Side-chain substitutions in a minibinder for a Streptomyces SCP-2 protein

The target is an SCP-2 sterol transfer family protein from Streptomyces, or possibly one domain of it. Its binding site consists mostly of loops and strands, with hydrophobic and charged side chains lying close together.

Target sequence: MVPSAKSFFEEVRAVYAETAAALELSGPVETTHVLPVSAYKRGALAYRVSLDFREGAVECDVSFTTDSLTFTVDIEPLAIAAGVVEKRGGISYSARNLKQMRKSLLGQAGYVQRVHPLLTDATTIEDLMRRAGAREWHGHRSTPEQ

The starting minibinder, 85 residues long: GIDYDKLEANHPPDVDEFLFDKLVKYGKDFAKGRDLSIEELENGAQGAQRLYDKYKDNPEALIHAAQFLEIAELFRKRAAEKKAQ

Folding the sequences together gives this model.
Amino acid sequence: MVPSAKSFFEEVRAVYAETAAALELSGPVETTHVLPVSAYKRGALAYRVSLDFREGAVECDVSFTTDSLTFTVDIEPLAIAAGVVEKRGGISYSARNLKQMRKSLLGQAGYVQRVHPLLTDATTIEDLMRRAGAREWHGHRSTPEQ
Amino acid sequence: GIDYDKLEANHPPDVDEFLFDKLVKYGKDFAKGRDLSIEELENGAQGAQRLYDKYKDNPEALIHAAQFLEIAELFRKRAAEKKAQ
């Protein structure tokens, strides 16, 4: 049985507490619009952990917002592009019970910990995002400080 | 009906891209006739409503806002039908 949204949020908070502290990520911001999401942020980067009840899975995606574009990609392709891992399959996504969910969250949080320090500046981030096959969302603007 | 491929290709300005992407995905599943649960439909309707609320007064995105409201209503109608069974 796929765990509840409440259990998901509790597990994400537990698993990501060390990661968020070590990387100085703010959050989580927790929502259930469409599906449960815990979002952590650092500057123009966001790490969004979600539960997909239909697939019985958790995943983590990464977004990076510039003045004109937002890039989005899952953590695993980004980790490969960044050279943190050589190939797919080192982490799981299964979340049909709490044990599976925790294992998947731990693996994904581990990739976040290893990838984040390599995201040092906008040019590097954009290059890695493109190599990872990130979606590009046009028409976005960062709101400048006013 | 809603053309989700066209909606996906022509997102409104300054959209919450994660919310929008997931809504389009669930909308495509709905349009294909996949059996979404009451919880999925209600959460999807909340997401569509949030996007509608963001854009309902934005003259550049009134067409998008109308589409988001229609998605919310379709999901709510389906959820109500499932509850009546």

On the target, one loop runs from Thr32 to Pro36 and another carries Phe53 and Arg54, while strands supply Arg48, Asp52, Glu59, Arg135 and Trp137. All structures and outcomes here are computed, so they are plausible predictions that no measurement has confirmed. Each mutant is built on, and compared with, the best design so far, called the working design.

1. What happens when binder Asn43 changes to Phe? In helix 3, the Asn rests against target Val34, and their backbones share a hydrogen bond. The mutant outperforms the start in silico and becomes the working design. Phe43 keeps those contacts and also reaches target Ala5, Thr32, Pro36 and Phe53, so the ring probably fills a largely hydrophobic patch that Asn leaves open.

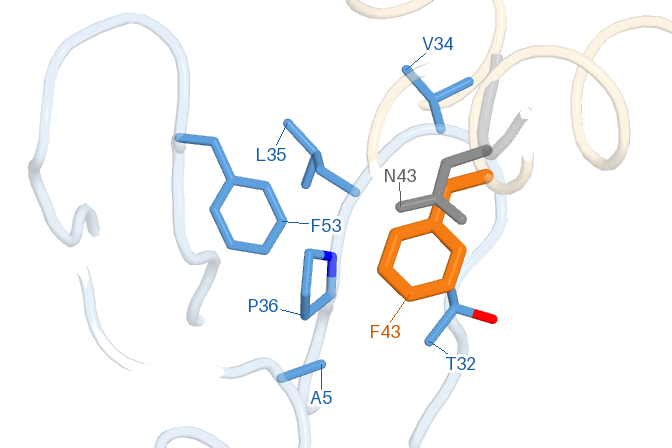
Binder Asn43 to Phe near target Val34, Pro36 and Phe53, with the old side chain gray, the new one orange and target residues blue. In every panel, a dashed line is a polar contact in that particular model; the description keeps to bonds found in a majority of the models.

2. How does a charge reversal, Glu40 to Arg, fare? This helix 3 glutamate lies against target Phe53. The mutant ranks worse. Arg40 still touches Phe53, but its positive charge may be unwelcome so near target Arg54.

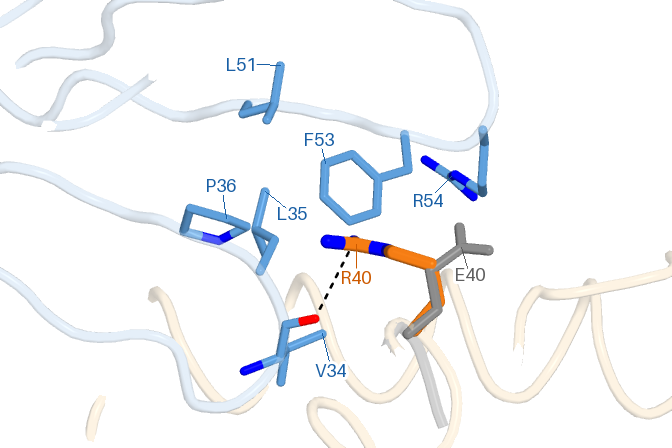
Binder Glu40 to Arg, with target Phe53 and Arg54.

3. What does Phe43 to Ala do? The binder's ring spans the target patch around Val34, Pro36 and Phe53. This substitution is predicted to diminish binding sharply. Ala43 touches only Val34 and loses the backbone hydrogen bond, which suggests that the ring anchors this part of the binder.

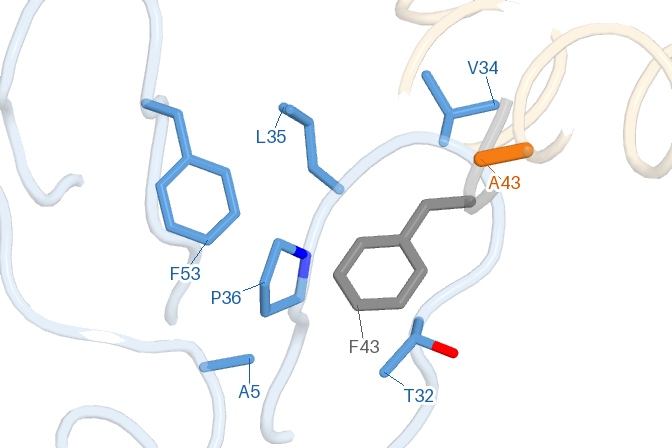
Binder Phe43 to Ala, beside target Val34, Pro36 and Phe53.

4. What about Lys22 to Ile, in binder helix 2? The lysine lies along target Val34 and Leu35 and forms a salt bridge with Glu59. The mutant underperforms in silico. Ile22 preserves the hydrophobic contacts but cannot pair with Glu59, which is the likely cost.

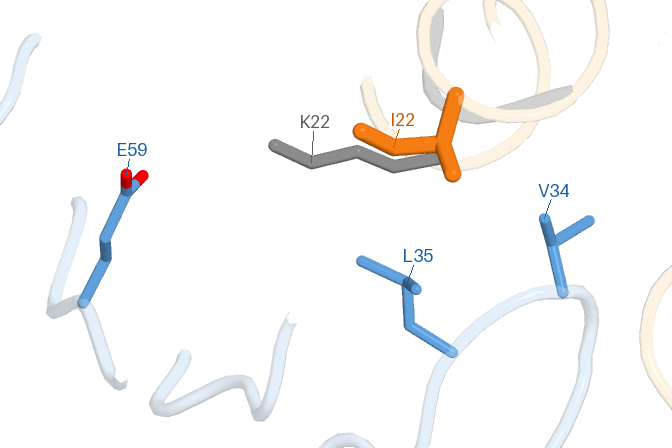
Binder Lys22 to Ile, with target Val34, Leu35 and Glu59.

5. Does shortening binder Glu17 to Asp matter? From helix 2, the glutamate pairs with target Arg48 and touches Thr72 and Trp137. The ranking is essentially unchanged, and Glu17 stays. Asp17 gives up Thr72 but holds on to Arg48 and Trp137, apparently enough in this arrangement.

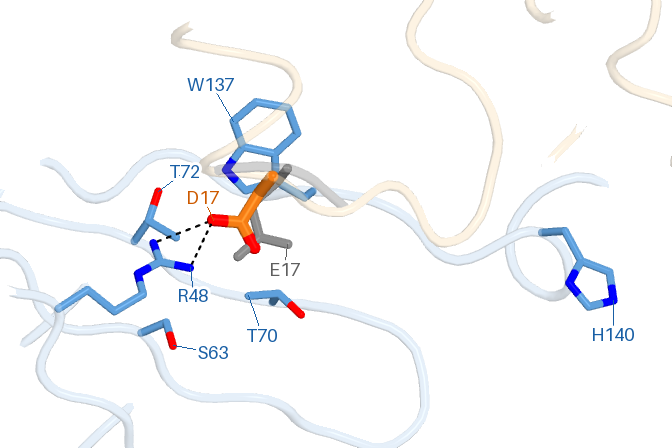
Binder Glu17 to Asp, near target Arg48, Thr72 and Trp137.

6. How does binder Lys22 to Trp compare? Lysine offers its carbon chain to target Val34 and Leu35 and its charged tip to Glu59. The mutant ranks worse than the working design. Trp22, like Ile, keeps the hydrophobic contacts without the salt bridge, so extra bulk seems a poor replacement for charge.

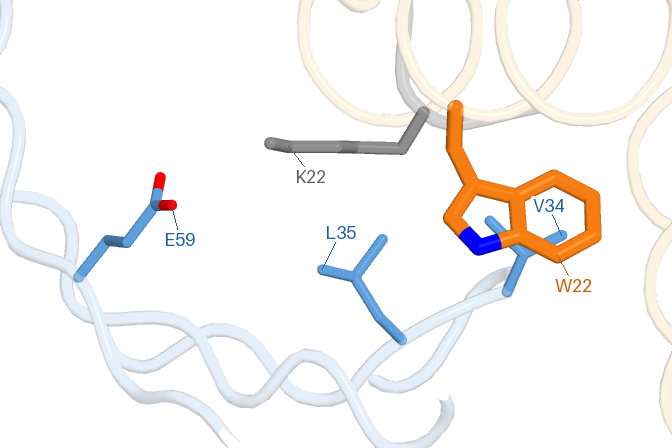
Binder Lys22 to Trp, beside target Val34, Leu35 and Glu59.

7. What follows from changing binder Glu40 to Leu? The glutamate's contact is with a hydrophobic residue, target Phe53. Predicted binding diminishes. Leu40 loses that contact and only grazes target Arg54. With Arg and Leu both falling short, an acidic side chain appears better suited to this spot.

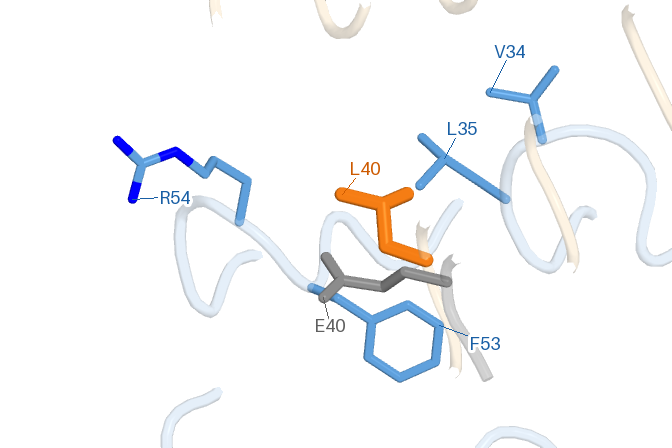
Binder Glu40 to Leu, near target Phe53 and Arg54.

8. What is the effect of Leu19 to Glu? This helix 2 leucine sits against target His33 and Val34. The mutant underperforms badly in silico. No reliable bound arrangement emerges, so there are no new contacts to interpret, though pressing a charge against hydrophobic Val34 is plausibly costly.

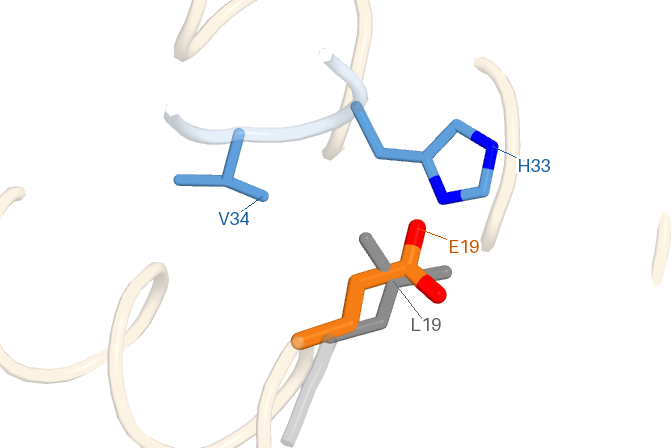
Binder Leu19 to Glu, with target His33 and Val34.

9. How does the binder respond to Phe43 to Gln? The ring contacts target Ala5, Thr32, Val34, Pro36 and Phe53. This mutant ranks far worse. Gln43 retains only Val34, without the backbone hydrogen bond. Although longer than Ala, a flexible polar chain seems no better at replacing a flat ring.

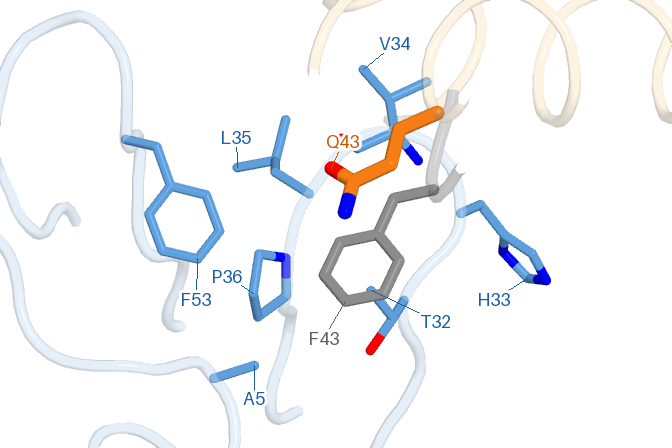
Binder Phe43 to Gln, among target Thr32, Val34, Pro36 and Phe53.

10. What does Glu39 to Tyr bring? In binder helix 3, the glutamate only brushes target Ala5 and Phe53. The substitution is predicted to diminish binding greatly. Tyr39 settles against Phe53, but binder Phe43 loses target Ala5, and binder Tyr26 loses its packing and hydrogen bond with target Arg54. The added ring may nudge the surrounding interface out of place.

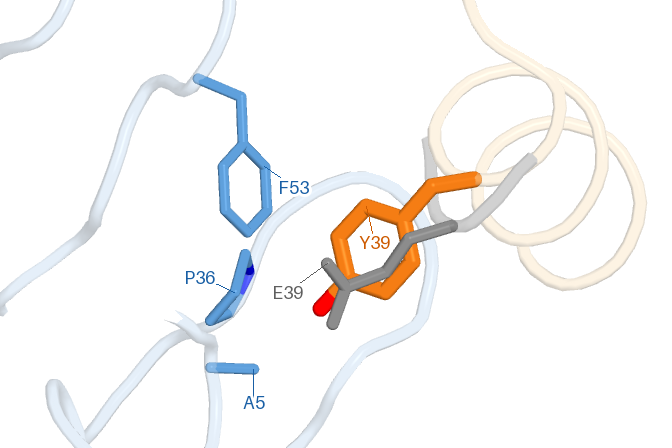
Binder Glu39 to Tyr, with target Ala5 and Phe53.

11. Does adding a hydroxyl, Phe43 to Tyr, change anything? The binder's Phe covers the target patch from Ala5 to Val34 and Phe53. The two designs rank about level, and Phe43 is retained. Tyr43 keeps the backbone hydrogen bond and every partner except Ala5, supporting the idea that the ring is what matters. Binder Tyr26 loses its hydrogen bond to the backbone of target Arg54 here too, so that loss alone probably does not explain other setbacks.

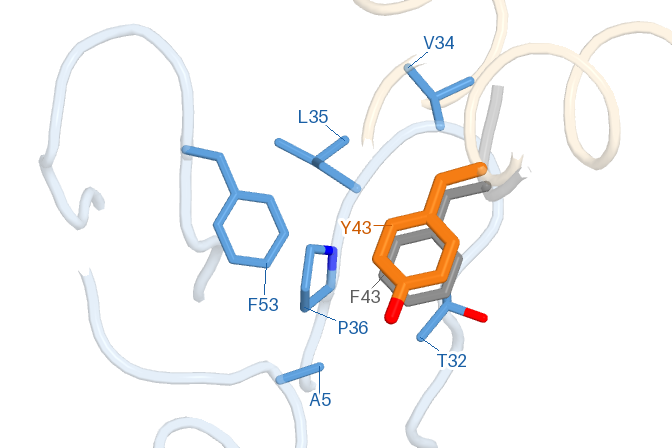
Binder Phe43 to Tyr, near target Val34, Pro36 and Phe53.

12. And binder Glu39 to Phe? The glutamate makes just glancing contact with target Ala5 and Phe53. In silico, the mutant underperforms by a wide margin. Phe39 meets Phe53, while binder Tyr26 loses its hold on target Arg54 and its hydrogen bond to Asp52. Since Tyr fares similarly, ring bulk or the missing negative charge is a likelier cause than the hydroxyl.

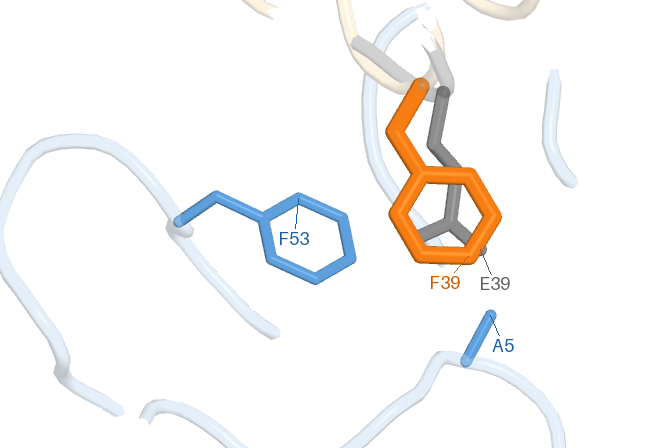
Binder Glu39 to Phe, beside target Ala5 and Phe53.

13. What comes of Phe18 to Thr? This helix 2 ring leans on target Val37, Arg48 and Asp61. The result ranks far worse. Thr18 touches Arg48 and hydrogen-bonds to it but no longer reaches the others, and binder Tyr26 again loses hydrogen bonds to the target. A new polar bond apparently cannot repay the loss of broad packing.

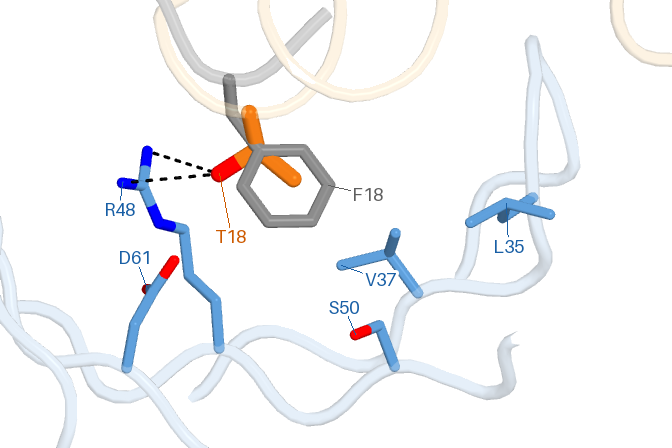
Binder Phe18 to Thr, with target Val37, Arg48 and Asp61.

14. How does His11 to Pro play out? The histidine sits in a binder loop and touches target Trp137. The substitution is predicted to boost binding, and it joins the working design. Pro11 has no stable target contact, but its neighbors rearrange: binder Asp14 meets target His138, binder Asp16 pairs with target Arg48, and binder Glu17 switches from Arg48 to target Arg135. Proline restricts the backbone and may favor a loop shape that positions these acids well.

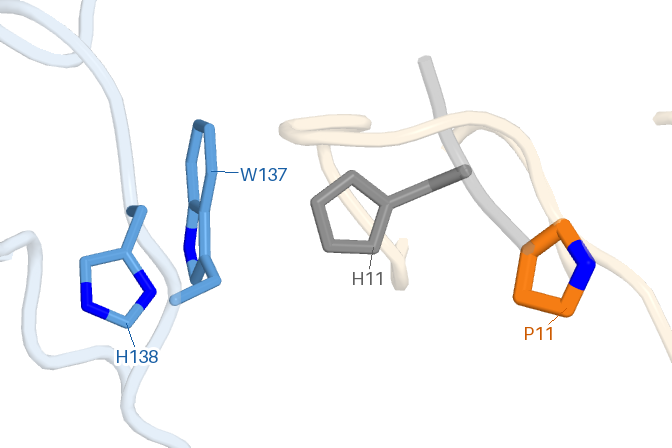
Binder His11 to Pro, near target Trp137 and His138.

15. With Pro11 in place, what does binder Glu17 to Asp do? The glutamate now forms a salt bridge with target Arg135. This time the mutant ranks worse. Asp17 touches target Trp137 and pairs with Arg48, while binder Asp16 loses its own bridge to that arginine. The shorter acid may be unable to reach Arg135, which would explain why the same substitution is neutral when Arg48 is the original partner.

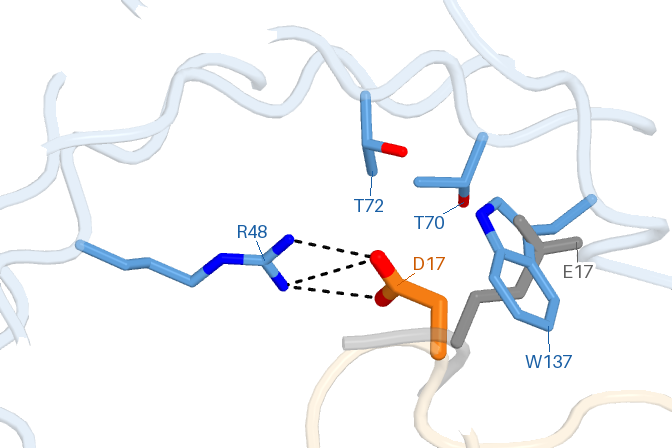
Binder Glu17 to Asp near target Arg48 and Trp137, with the old binder laid onto the new pose.

16. What happens with Asp21 to Arg? This helix 2 aspartate also forms a salt bridge with target Arg135. The mutant outperforms the working design in silico and replaces it. Arg21 lies against Arg135 despite their like charges, so the local contact does not readily explain the gain. It may come from salt bridges gained elsewhere, between binder Lys22 and target Glu59 and between binder Lys25 and target Asp52.

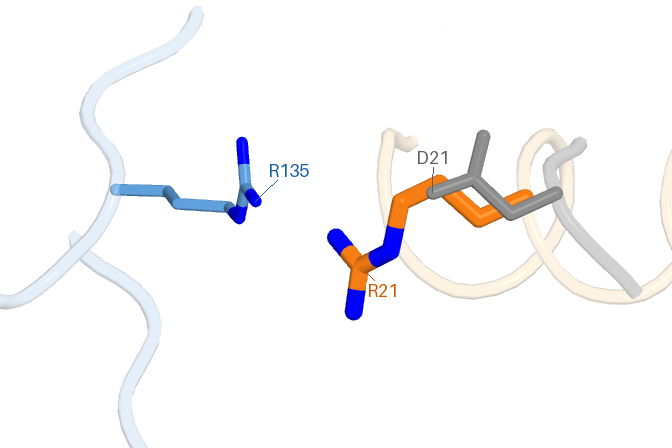
Binder Asp21 to Arg, beside target Arg135.

17. In this altered setting, what is the effect of returning binder Phe43 to Asn? The ring still touches target Ala5, Thr32, Val34, Pro36 and Phe53. Predicted binding diminishes steeply. Asn43 keeps Thr32, Val34 and the backbone hydrogen bond but loses the rest, suggesting that the bond cannot make up for the missing aromatic packing.

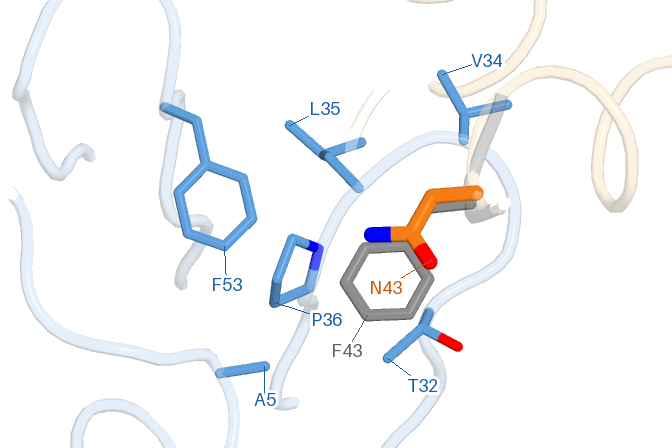
Binder Phe43 to Asn, with target Thr32, Val34, Pro36 and Phe53.

The best design overall carries His11 to Pro, Asp21 to Arg and Asn43 to Phe. It ranks far better than the start, and its interface is predicted with confidence.

Its sequence: GIDYDKLEANPPPDVDEFLFRKLVKYGKDFAKGRDLSIEELEFGAQGAQRLYDKYKDNPEALIHAAQFLEIAELFRKRAAEKKAQ

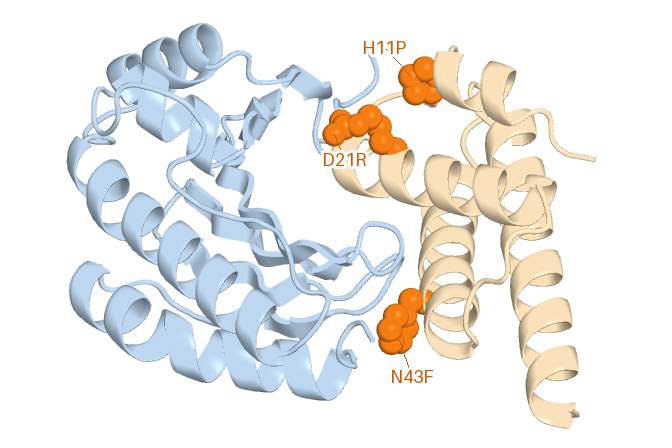
The whole final complex, with the target pale blue, the binder pale orange and side chains that differ from the start as orange spheres.

For this target, the predictions favor an aromatic ring, Phe or Tyr, at binder position 43 to cover the target patch around Val34, Pro36 and Phe53. On binder helix 2 they favor hydrophobic Phe18 and Leu19, together with Lys22, which can both lie against target Leu35 and pair with target Asp52 and Glu59. They also prefer Glu at binder positions 39 and 40, Pro at 11, Arg at 21 and, once Pro11 is present, Glu over Asp at 17.

The binder substitutions to avoid, by the same predictions, are small or polar nonaromatic residues at 43, Thr at 18, an acid at 19, hydrophobic replacements at 22, aromatic rings at 39, and Arg or Leu at 40.